# Varying a minibinder against a bacterial amidohydrolase-related protein

The target was a bacterial amidohydrolase-related domain-containing protein.

Target sequence: MSNLILPGLIDPHVHLRDPGQTEKEDFYTGTCAALSGGYTTILDMPNNKTPITTLEKLEEKIKIAKEKIVCDVEFYFGSMGDNLNEFEKVKHKVMGLKLYLNQTTGNFLTDKNLLEKIFTAWKSANNLTIKQFNNGAMVKPILVHAEEKRVEDVINIIRKTKIPTHFCHISLSSELQMIINAKEQGIPVTCGVTPHHLFLTENDAKLLGSFGQMKPSLSSKKDKDFLWKNLNYIDVIESDHAPHTIEEKQSTNPPYGVPGLETTLPLLLTAVSQNRLTIDDVVRLCHANPAKIFNIKIDPETKIEIDIHKSYIINHKSLFTKCGWSPFDGWKVKGKVKRVFIRDKKVFENDRILVEPGFGKVLTEA

Starting binder, 75 residues: MPLTEEDREAARQIFAYLAERGGSPEGFELLSDLREAMSLRINDVVDAFPEELREAVRRVLANLQPGELVEAVED

Folding the sequences together gives this model.
């Protein structure tokens, strides 16, 4: 067989900007981008223009998604500490609780003094008996945007509460070292890294300007090399697909974020061709581990076909994402997604979407 | 193979020129065109650079891949 067959990939960290910021991306364009990158399930962050902190806003978001998506989409819930009574209402509709512990462009910052209270309330809403836990039942994780010292603060809370916690987009060697130490102590932590932190440095940011500006920022070569050296301690690759319009990135106060859904897999497969990691590593980081961490069952007939011998240039004119740019524009990559199947239905072939908006499912609503 | 010192010097010159233009639409387009030309081993982008840099651009296009441009300044 000339094509590589993989299970459908899972991206646990995307910002689809719908509802509320559809000029940047929407559920249709973002899920088209996912399919073109070999992703069949993506998990959407709760930092919409109006944050997803109530059942009402979550249900509104899900209703919109069900009409537009062409791959499967799941959701996270958010909190600033003032919505603890919502946790029981939403626990079966979301894959986890996302907290922002460092300032971003919005007002969705969680007060660190409420952190233990939020963790305890989430644990209570998702409570397992010791017997249920020992039989393999899973508490839905808390996910954190935590940089530098905030990583340590969260680890101390996990040590007390024992809630599985995912550290998003680790970028610094010091952060990863703290997480490695926590894992060695038996603390229930997982972490993800982005392709842009694996392939770009702060020197690339000098060339890219605002188009290389994200949170967390691009780091030193030493930090990047440490992430690669310790790839076995990293649980997932996550894109942190965070599109903004070209006009916004060229403005006097450009927002943080870059797209990544379409480029994750070809960058990783190029690294495979360079013997920097294996196909088994790609399956572990982009399918098996995210499925386990976020309790996702993937249909065995959901799969992707890749021409692993095809080289191509990443070109902004050929992207599916609405924002129309990539920090990887001009890069030569190897490994082109040829076909995507979801539940035995061919949904993508040769750069064409083959299904109507609404084909995808929100699996918690099945 | 490691980059020669001539390759590194050419890369530093091109890096400095592009970094001064980082964030502008013209700078981003030039970076993208250079990366594509490096990937394809073609000379289409040479004339988009100032005349005093064109020999350095030709060296970069002949000898470096896009990722090596940045690696050359990270020693």
């Amino acid at each position: 067989m000339s094509n590589l067959i993989l299970p459908g990939l899972i991206d646990p960290h995307v910002h689809l900007r719908d509802p509320g910021q559809t000029e940047k991306e929407d559920f249709y364009t973002g899920t088209c981008a996912a399919l073109s990158g070999g992703y069949t399930t993506i998990l959407d962050m709760p930092n919409n223009k109006t944050p997803i902190t109530t059942l009402e806003k979550l249900e509104e978001k899900i209703k919109i998604a069900k009409e537009k998506i062409v791959c499967d989409v799941e959701f996270y819930f958010g909190s600033m500490g003032d919505n603890l009574n919502e946790f029981e209402k939403v626990k079966h509709k979301v894959m986890g609780l996302k907290l922002y512990l460092n300032q971003t462009t919005g007002n969705f910052l969680t007060d660190k003094n409420l952190l233990e209270k939020i963790f305890t309330a989430w644990k209570s809403a998702n409570n397992l008996t010791i017997k249920q836990f020992n039989n393999g039942a899973m508490v839905k994780p808390i996910l954190v945007h935590a940089e530098e010292k905030r990583v340590e603060d969260v680890i101390n809370i996990i040590r007390k509460t024992k809630i599985p916690t995912h550290f998003c987009h680790i970028s610094l060697s010091s952060e990863l070292q703290m997480i490695i130490n926590a894992k060695e102590q038996g603390i229930p932590v997982t972490c993800g890294v982005t392709p842009h932190h694996l392939f770009l440095t702060e020197n690339d940011a000098k060339l890219l300007g605002s188009f290389g500006q994200m949170k967390p920022s691009l780091s030193s070569k030493k930090d990047k090399d440490f992430l690669w050296k310790n790839l076995n301690y990293i649980d997932v690759i996550e894109s942190d697909h965070a599109p903004h319009t070209i006009e916004e990135k060229q403005s006097t106060n450009p927002p943080y974020g870059v797209p990544g859904l379409e480029t994750t897999l070809p960058l990783l497969l190029t690294a495979v061709s360079q013997n920097r990691l294996t196909i088994d590593d790609v399956v572990r980081l982009c399918h098996a581990n995210p499925a386990k961490i976020f309790n996702i069952k993937i249909d065995p007939e959901t799969k992707i076909e890749i021409d692993i011998h095809k080289s191509y240039i990443i070109n902004h004119k050929s992207l599916f994402t609405k924002c129309g740019w990539s920090p990887f524009d001009g890069w030569k990559v190897k490994g082109k997604v040829k076909r995507v199947f979801i539940r035995d239905k061919k949904v993508f072939e040769n750069d064409r979407i083959l299904v109507e908006p609404g084909f995808g499912k929100v699996l918690t609503e099945a | 193979m490691p980059l020669t010192e001539e390759d590194r010097e050419a890369a530093r010159q091109i890096f400095a020129y592009l970094a001064e233009r980082g964030g502008s639409p013209e700078g981003f387009e030039l970076l993208s065109d250079l990366r594509e030309a490096m990937s394809l081993r073609i000379n289409d982008v040479v004339d988009a650079f100032p005349e005093e840099l064109r020999e350095a651009v030709r060296r970069v296009l002949a000898n470096l891949q896009p990722g090596e441009l940045v690696e050359a300044v990270e020693d």

Every structure and every change in binding described here was computed by a structure prediction model, and none was measured.

## Positions across the binder's helices

The first variant put isoleucine in place of the binder's Arg35, valine in place of Leu69 and alanine in place of Glu74. It came out far behind the starting design in the prediction. Arg35 had hydrogen-bonded to the backbone of the target's Pro327 and rested against Gly330 and Trp331. Glu74 had hydrogen-bonded to the target's Thr201 and Asn203 and lain against Lys221, while Leu69 only grazed Leu207. Neither isoleucine nor alanine can make side-chain hydrogen bonds, which may be why the model could no longer place the binder reliably. With the replacements made together, however, none could be singled out. The starting design remained the incumbent, the best design so far.

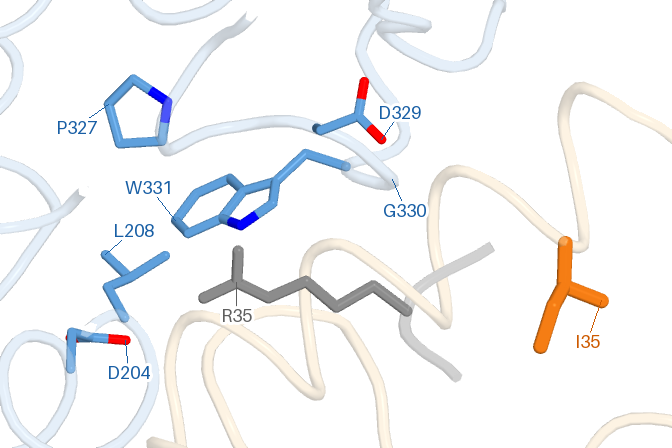
Isoleucine in place of Arg35, overlaid on the earlier pose near the target's Pro327, Gly330 and Trp331, with the old side chain gray, the new one orange and target residues blue. Dashes in these pictures mark polar contacts in a single prediction; the discussion ignores those that don't recur across predictions.

Next came valine in place of Phe15, phenylalanine in place of Leu31 and isoleucine in place of Glu74, a combination predicted to be strongly deleterious. In the incumbent, Phe15 lay against the target's Asn203, Lys206 and Leu207, and Leu31 against Leu207 and Leu208. The variant gave no dependable docked structure. It may have left a gap at position 15, crowded position 31 or suffered from losing the polar group at 74.

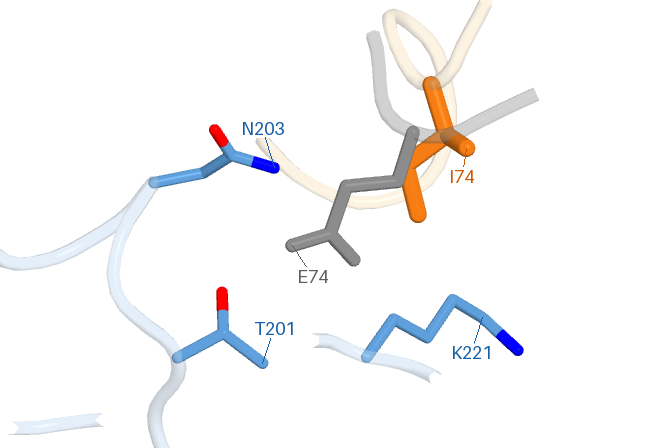
Isoleucine in place of Glu74, with the target's Thr201, Asn203 and Lys221.

## The second helix and the target's Pro327 to Lys332

Threonine in place of the binder's Ser32, on its own, came out far behind in the prediction. The serine had touched the target's Asp329 and hydrogen-bonded to it. Threonine keeps the hydroxyl but adds a methyl group, and its branching restricts how it sits in a helix. That might have disturbed the fit in this particular sequence, although the binder's placement was too uncertain to show how.

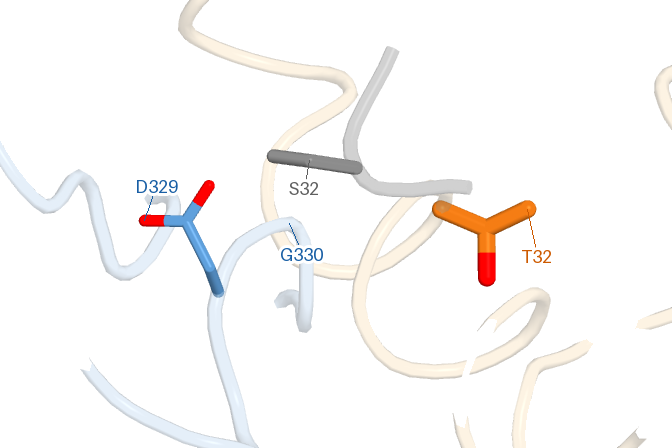
Threonine in place of Ser32, overlaid on the earlier pose beside the target's Asp329 and Gly330.

Leucine in place of Ser39 was predicted to be deleterious. The binder's serine had hydrogen-bonded to the backbone of Gly330 and Lys332, in a strand of the target. Leucine lay against the target's Ile313 and Lys332 but could not supply those bonds, and the binder's Arg35 also lost its bond to the Pro327 backbone. The added nonpolar contact apparently did not make up for a small hydroxyl that could approach the strand closely.

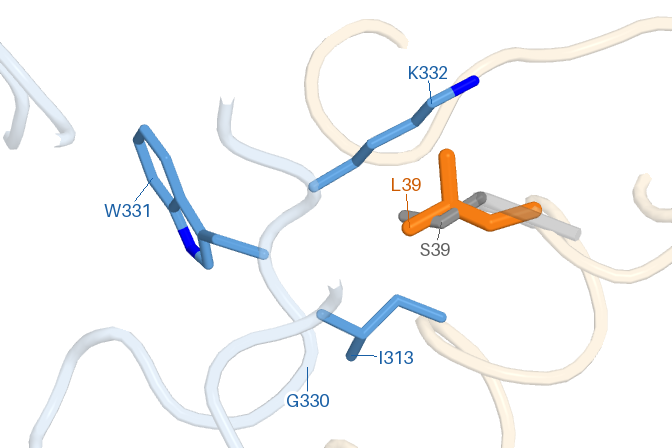
Leucine in place of Ser39, among the target's Ile313, Gly330, Trp331 and Lys332.

The following variant carried only isoleucine in place of Arg35. It fell far behind in the prediction, with no trustworthy binding position. Arginine's long side chain can lie along a tryptophan ring while its tip donates hydrogen bonds to backbone carbonyls, which fitted its contacts with the target's Trp331 and Pro327. Isoleucine has neither the reach nor the donors. This replacement was thus enough by itself to cause a large setback, though that did not show the first variant's other changes to be harmless.

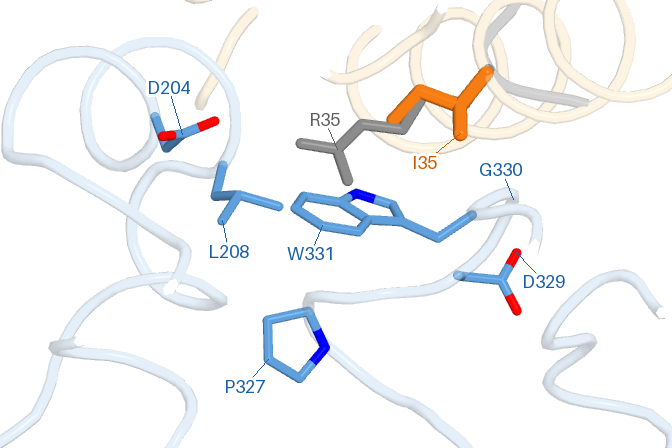
Isoleucine in place of Arg35, superimposed on the earlier pose with the target's Pro327, Asp329, Gly330 and Trp331.

## Around the target's Asn203 to Leu208 helix

Serine in place of Phe15, isoleucine in place of Arg35 and alanine in place of Glu74 were together predicted to be strongly deleterious. The model again failed to settle on a complex. The variant removed the binder's ring beside the target's Leu207, along with the groups that had bonded to Pro327, Thr201 and Asn203. Since Ile35 alone had been so costly, the result said little about either of the other positions.

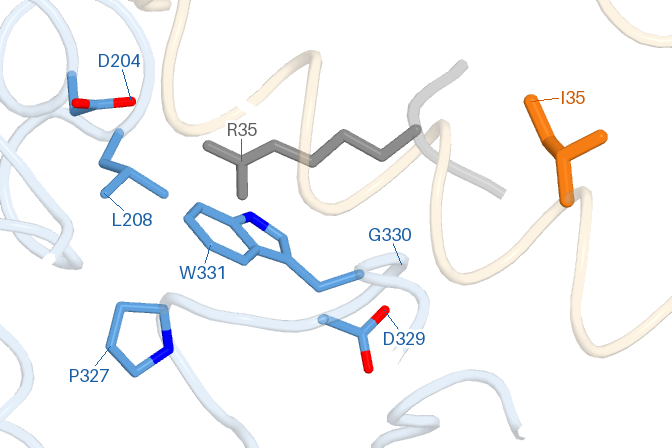
Isoleucine in place of Arg35, set onto the earlier pose near the target's Asp204, Leu208, Pro327 and Trp331.

With glutamine in place of Phe15 as its sole change, the binder came out far behind in the prediction. Phenylalanine had offered a broad nonpolar face to the target's Asn203, Lys206 and Leu207. Glutamine is flexible and polar, and probably covered the leucine and the lysine's carbon chain poorly. No reliable pose was available to confirm this. None of the variants so far had been kept.

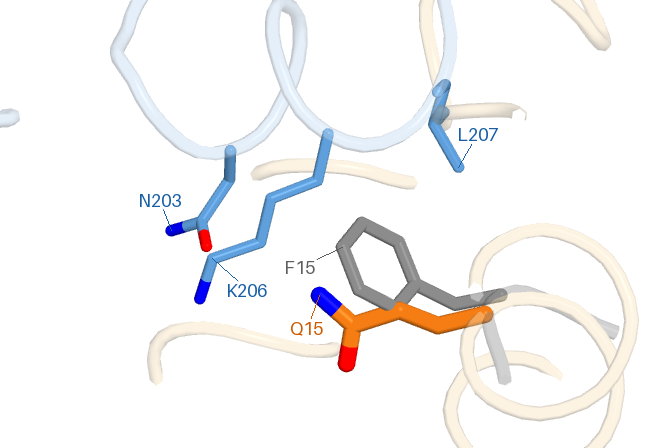
Glutamine in place of Phe15, overlaid on the earlier pose with the target's Asn203, Lys206 and Leu207.

## Position 36 and the third helix

Arginine in place of the binder's Glu36 was predicted to be beneficial, and this variant became the incumbent. The glutamate had rested against the target's Ile313, whereas the arginine only brushed Ile313 and Gly330, so closer contact did not account for the gain. One plausible reason was charge: a positive side chain should suit the neighborhood of the target's Asp329 better than a negative one. This model, however, showed no salt bridge between them.

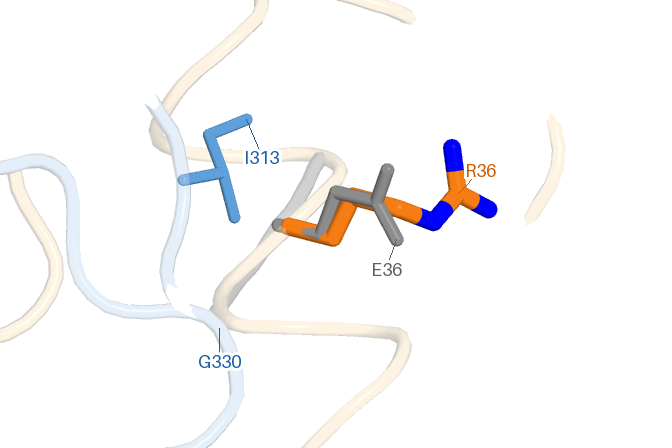
Arginine in place of Glu36, near the target's Ile313 and Gly330.

Alanine in place of Leu61 came out ahead in the prediction and was carried forward alongside Arg36. Neither side chain at this position in the binder's third helix made steady contact with the target, leaving the gain unexplained by the interface. Alanine favors helices, and its smaller size might have let the binder's own helices settle differently.

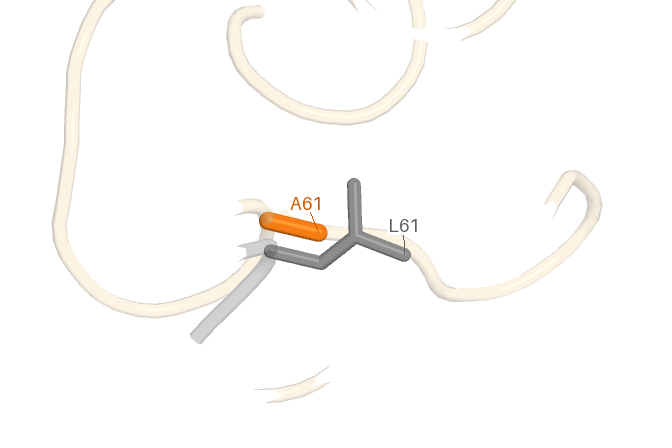
Alanine in place of Leu61, with no target residue close enough to draw.

At the neighboring position, isoleucine in place of Val60 was predicted to be neutral, and the incumbent stayed. The replacement added a carbon to a branched nonpolar side chain, and neither version engaged the target consistently.

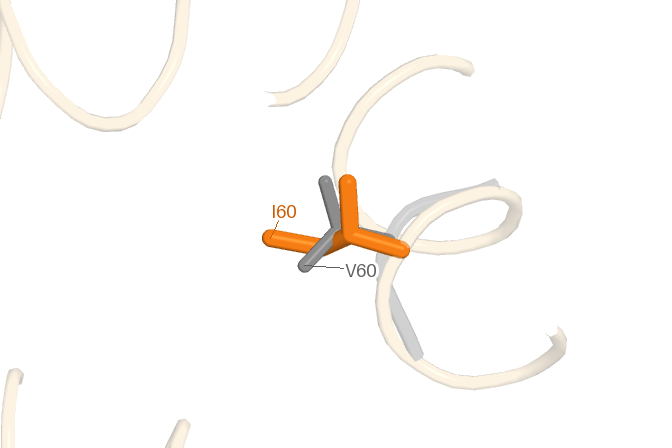
Isoleucine in place of Val60, with no target residue near enough to appear.

## The fourth helix

Leucine in place of the binder's Val70 came out far behind the incumbent in the prediction. Like the valine, it sat against the target's Asn203 and Asp204. Elsewhere, though, the binder's Pro66 lost contact with the target's Trp331, and Glu74 no longer nestled against Thr201. The longer side chain may have propped this helix away from the target. A residue can keep its own partners while its neighbors lose theirs.

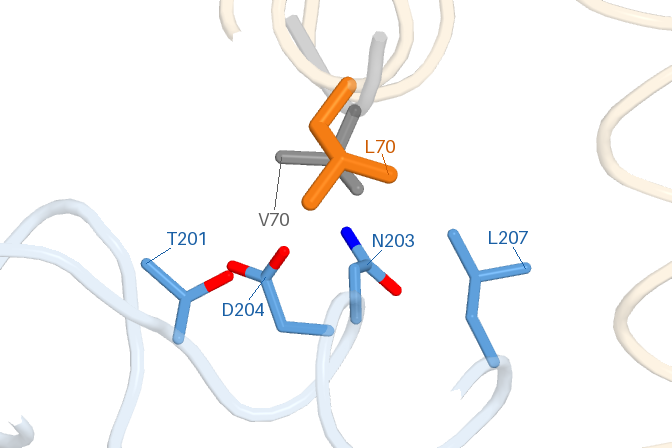
Leucine in place of Val70, with the target's Thr201, Asn203, Asp204 and Leu207.

## The second helix and positions away from the target

Lysine in place of Glu29 was predicted to be neutral and was not kept. Neither residue held a steady contact with the target. Reversing the charge here made little difference, which suggested that the gain at position 36 had depended on location more than on the binder's net charge.

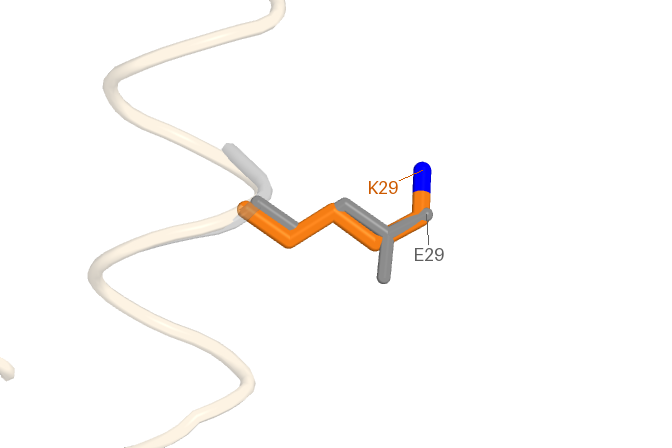
Lysine in place of Glu29, with no target residue within drawing distance.

Another variant combined tyrosine in place of Leu3, threonine in place of Ser32 and isoleucine in place of Val60. It came out ahead in the prediction and became the incumbent. Positions 3 and 60 had no steady target contact before or after. Thr32 lay against the target's Asp329 without the hydrogen bond that serine had made, and in this design the binder's Arg36 formed a salt bridge with that aspartate.

Threonine had been very costly in the starting sequence, so its effect seemed to depend on the rest of the binder. Perhaps Arg36 now supplied the polar partner for Asp329. The gain could not be assigned to any one replacement, and Ile60 alone had been neutral.

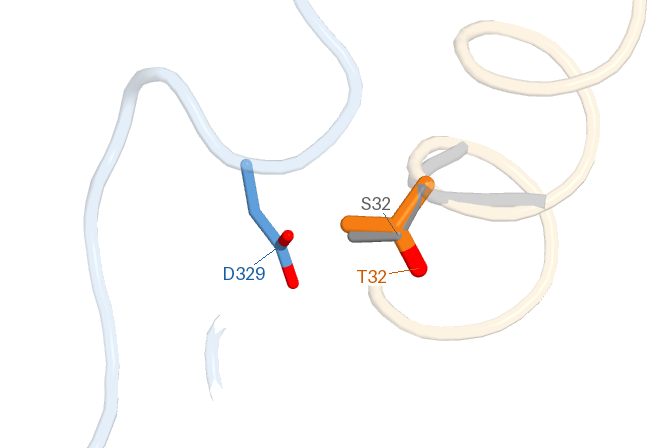
Threonine in place of Ser32, beside the target's Asp329.

Serine in place of Thr32, glutamate in place of Arg36 and glutamine in place of Leu40 were jointly predicted to be deleterious, and the incumbent stayed. Ser32 regained the hydrogen bond to the target's Asp329, but the salt bridge disappeared, with Glu36 merely skimming Gly330. Gln40 still met the target's Ile313, although a polar amide is generally a poorer partner for isoleucine than leucine is. The loss was consistent with the earlier preference for arginine at 36, without isolating it.

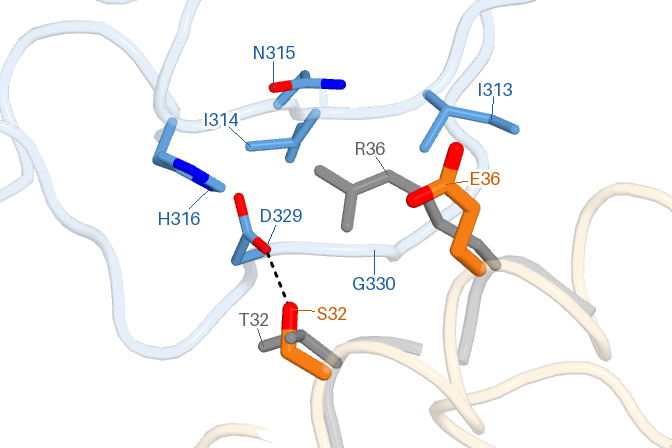
Glutamate in place of Arg36 and serine in place of Thr32, with target residues including Ile313, Asp329 and Gly330.

## The whole interface

The best design overall carried Tyr3, Thr32, Arg36, Ile60 and Ala61. It came out far ahead of the start in the prediction, with a confidently modelled interface.

Final sequence: MPYTEEDREAARQIFAYLAERGGSPEGFELLTDLRRAMSLRINDVVDAFPEELREAVRRIAANLQPGELVEAVED

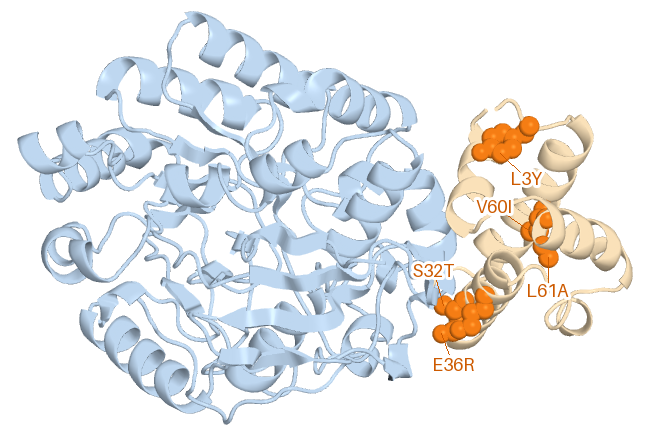
The final complex, with the target pale blue, the binder pale orange and the side chains that differ from the start as orange spheres.

Against the target's helical patch, the predictions favored a large nonpolar side chain at binder position 15 and a compact one at 70: phenylalanine over glutamine, and valine over leucine. Phe28 and Leu31 extended the nonpolar contact across the target's Leu207, Leu208 and Phe211, and Glu74 hydrogen-bonded to Thr201 and Asn203, but none of these binder residues was varied alone.

Along the target's loop and strand, the predictions favored hydrogen-bond donors facing the backbone: a long arginine at binder position 35, lying against Trp331, and a small serine at 39. They also favored arginine at 36, near the target's Asp329, and accepted threonine at 32 in a design that had this arginine. Leu40, also never varied alone, supplied a nonpolar partner for the target's Ile313. The changes to avoid, according to the predictions, were nonpolar replacements at 35 or 39, a polar residue at 15, a negative charge at 36 and extra bulk at 70.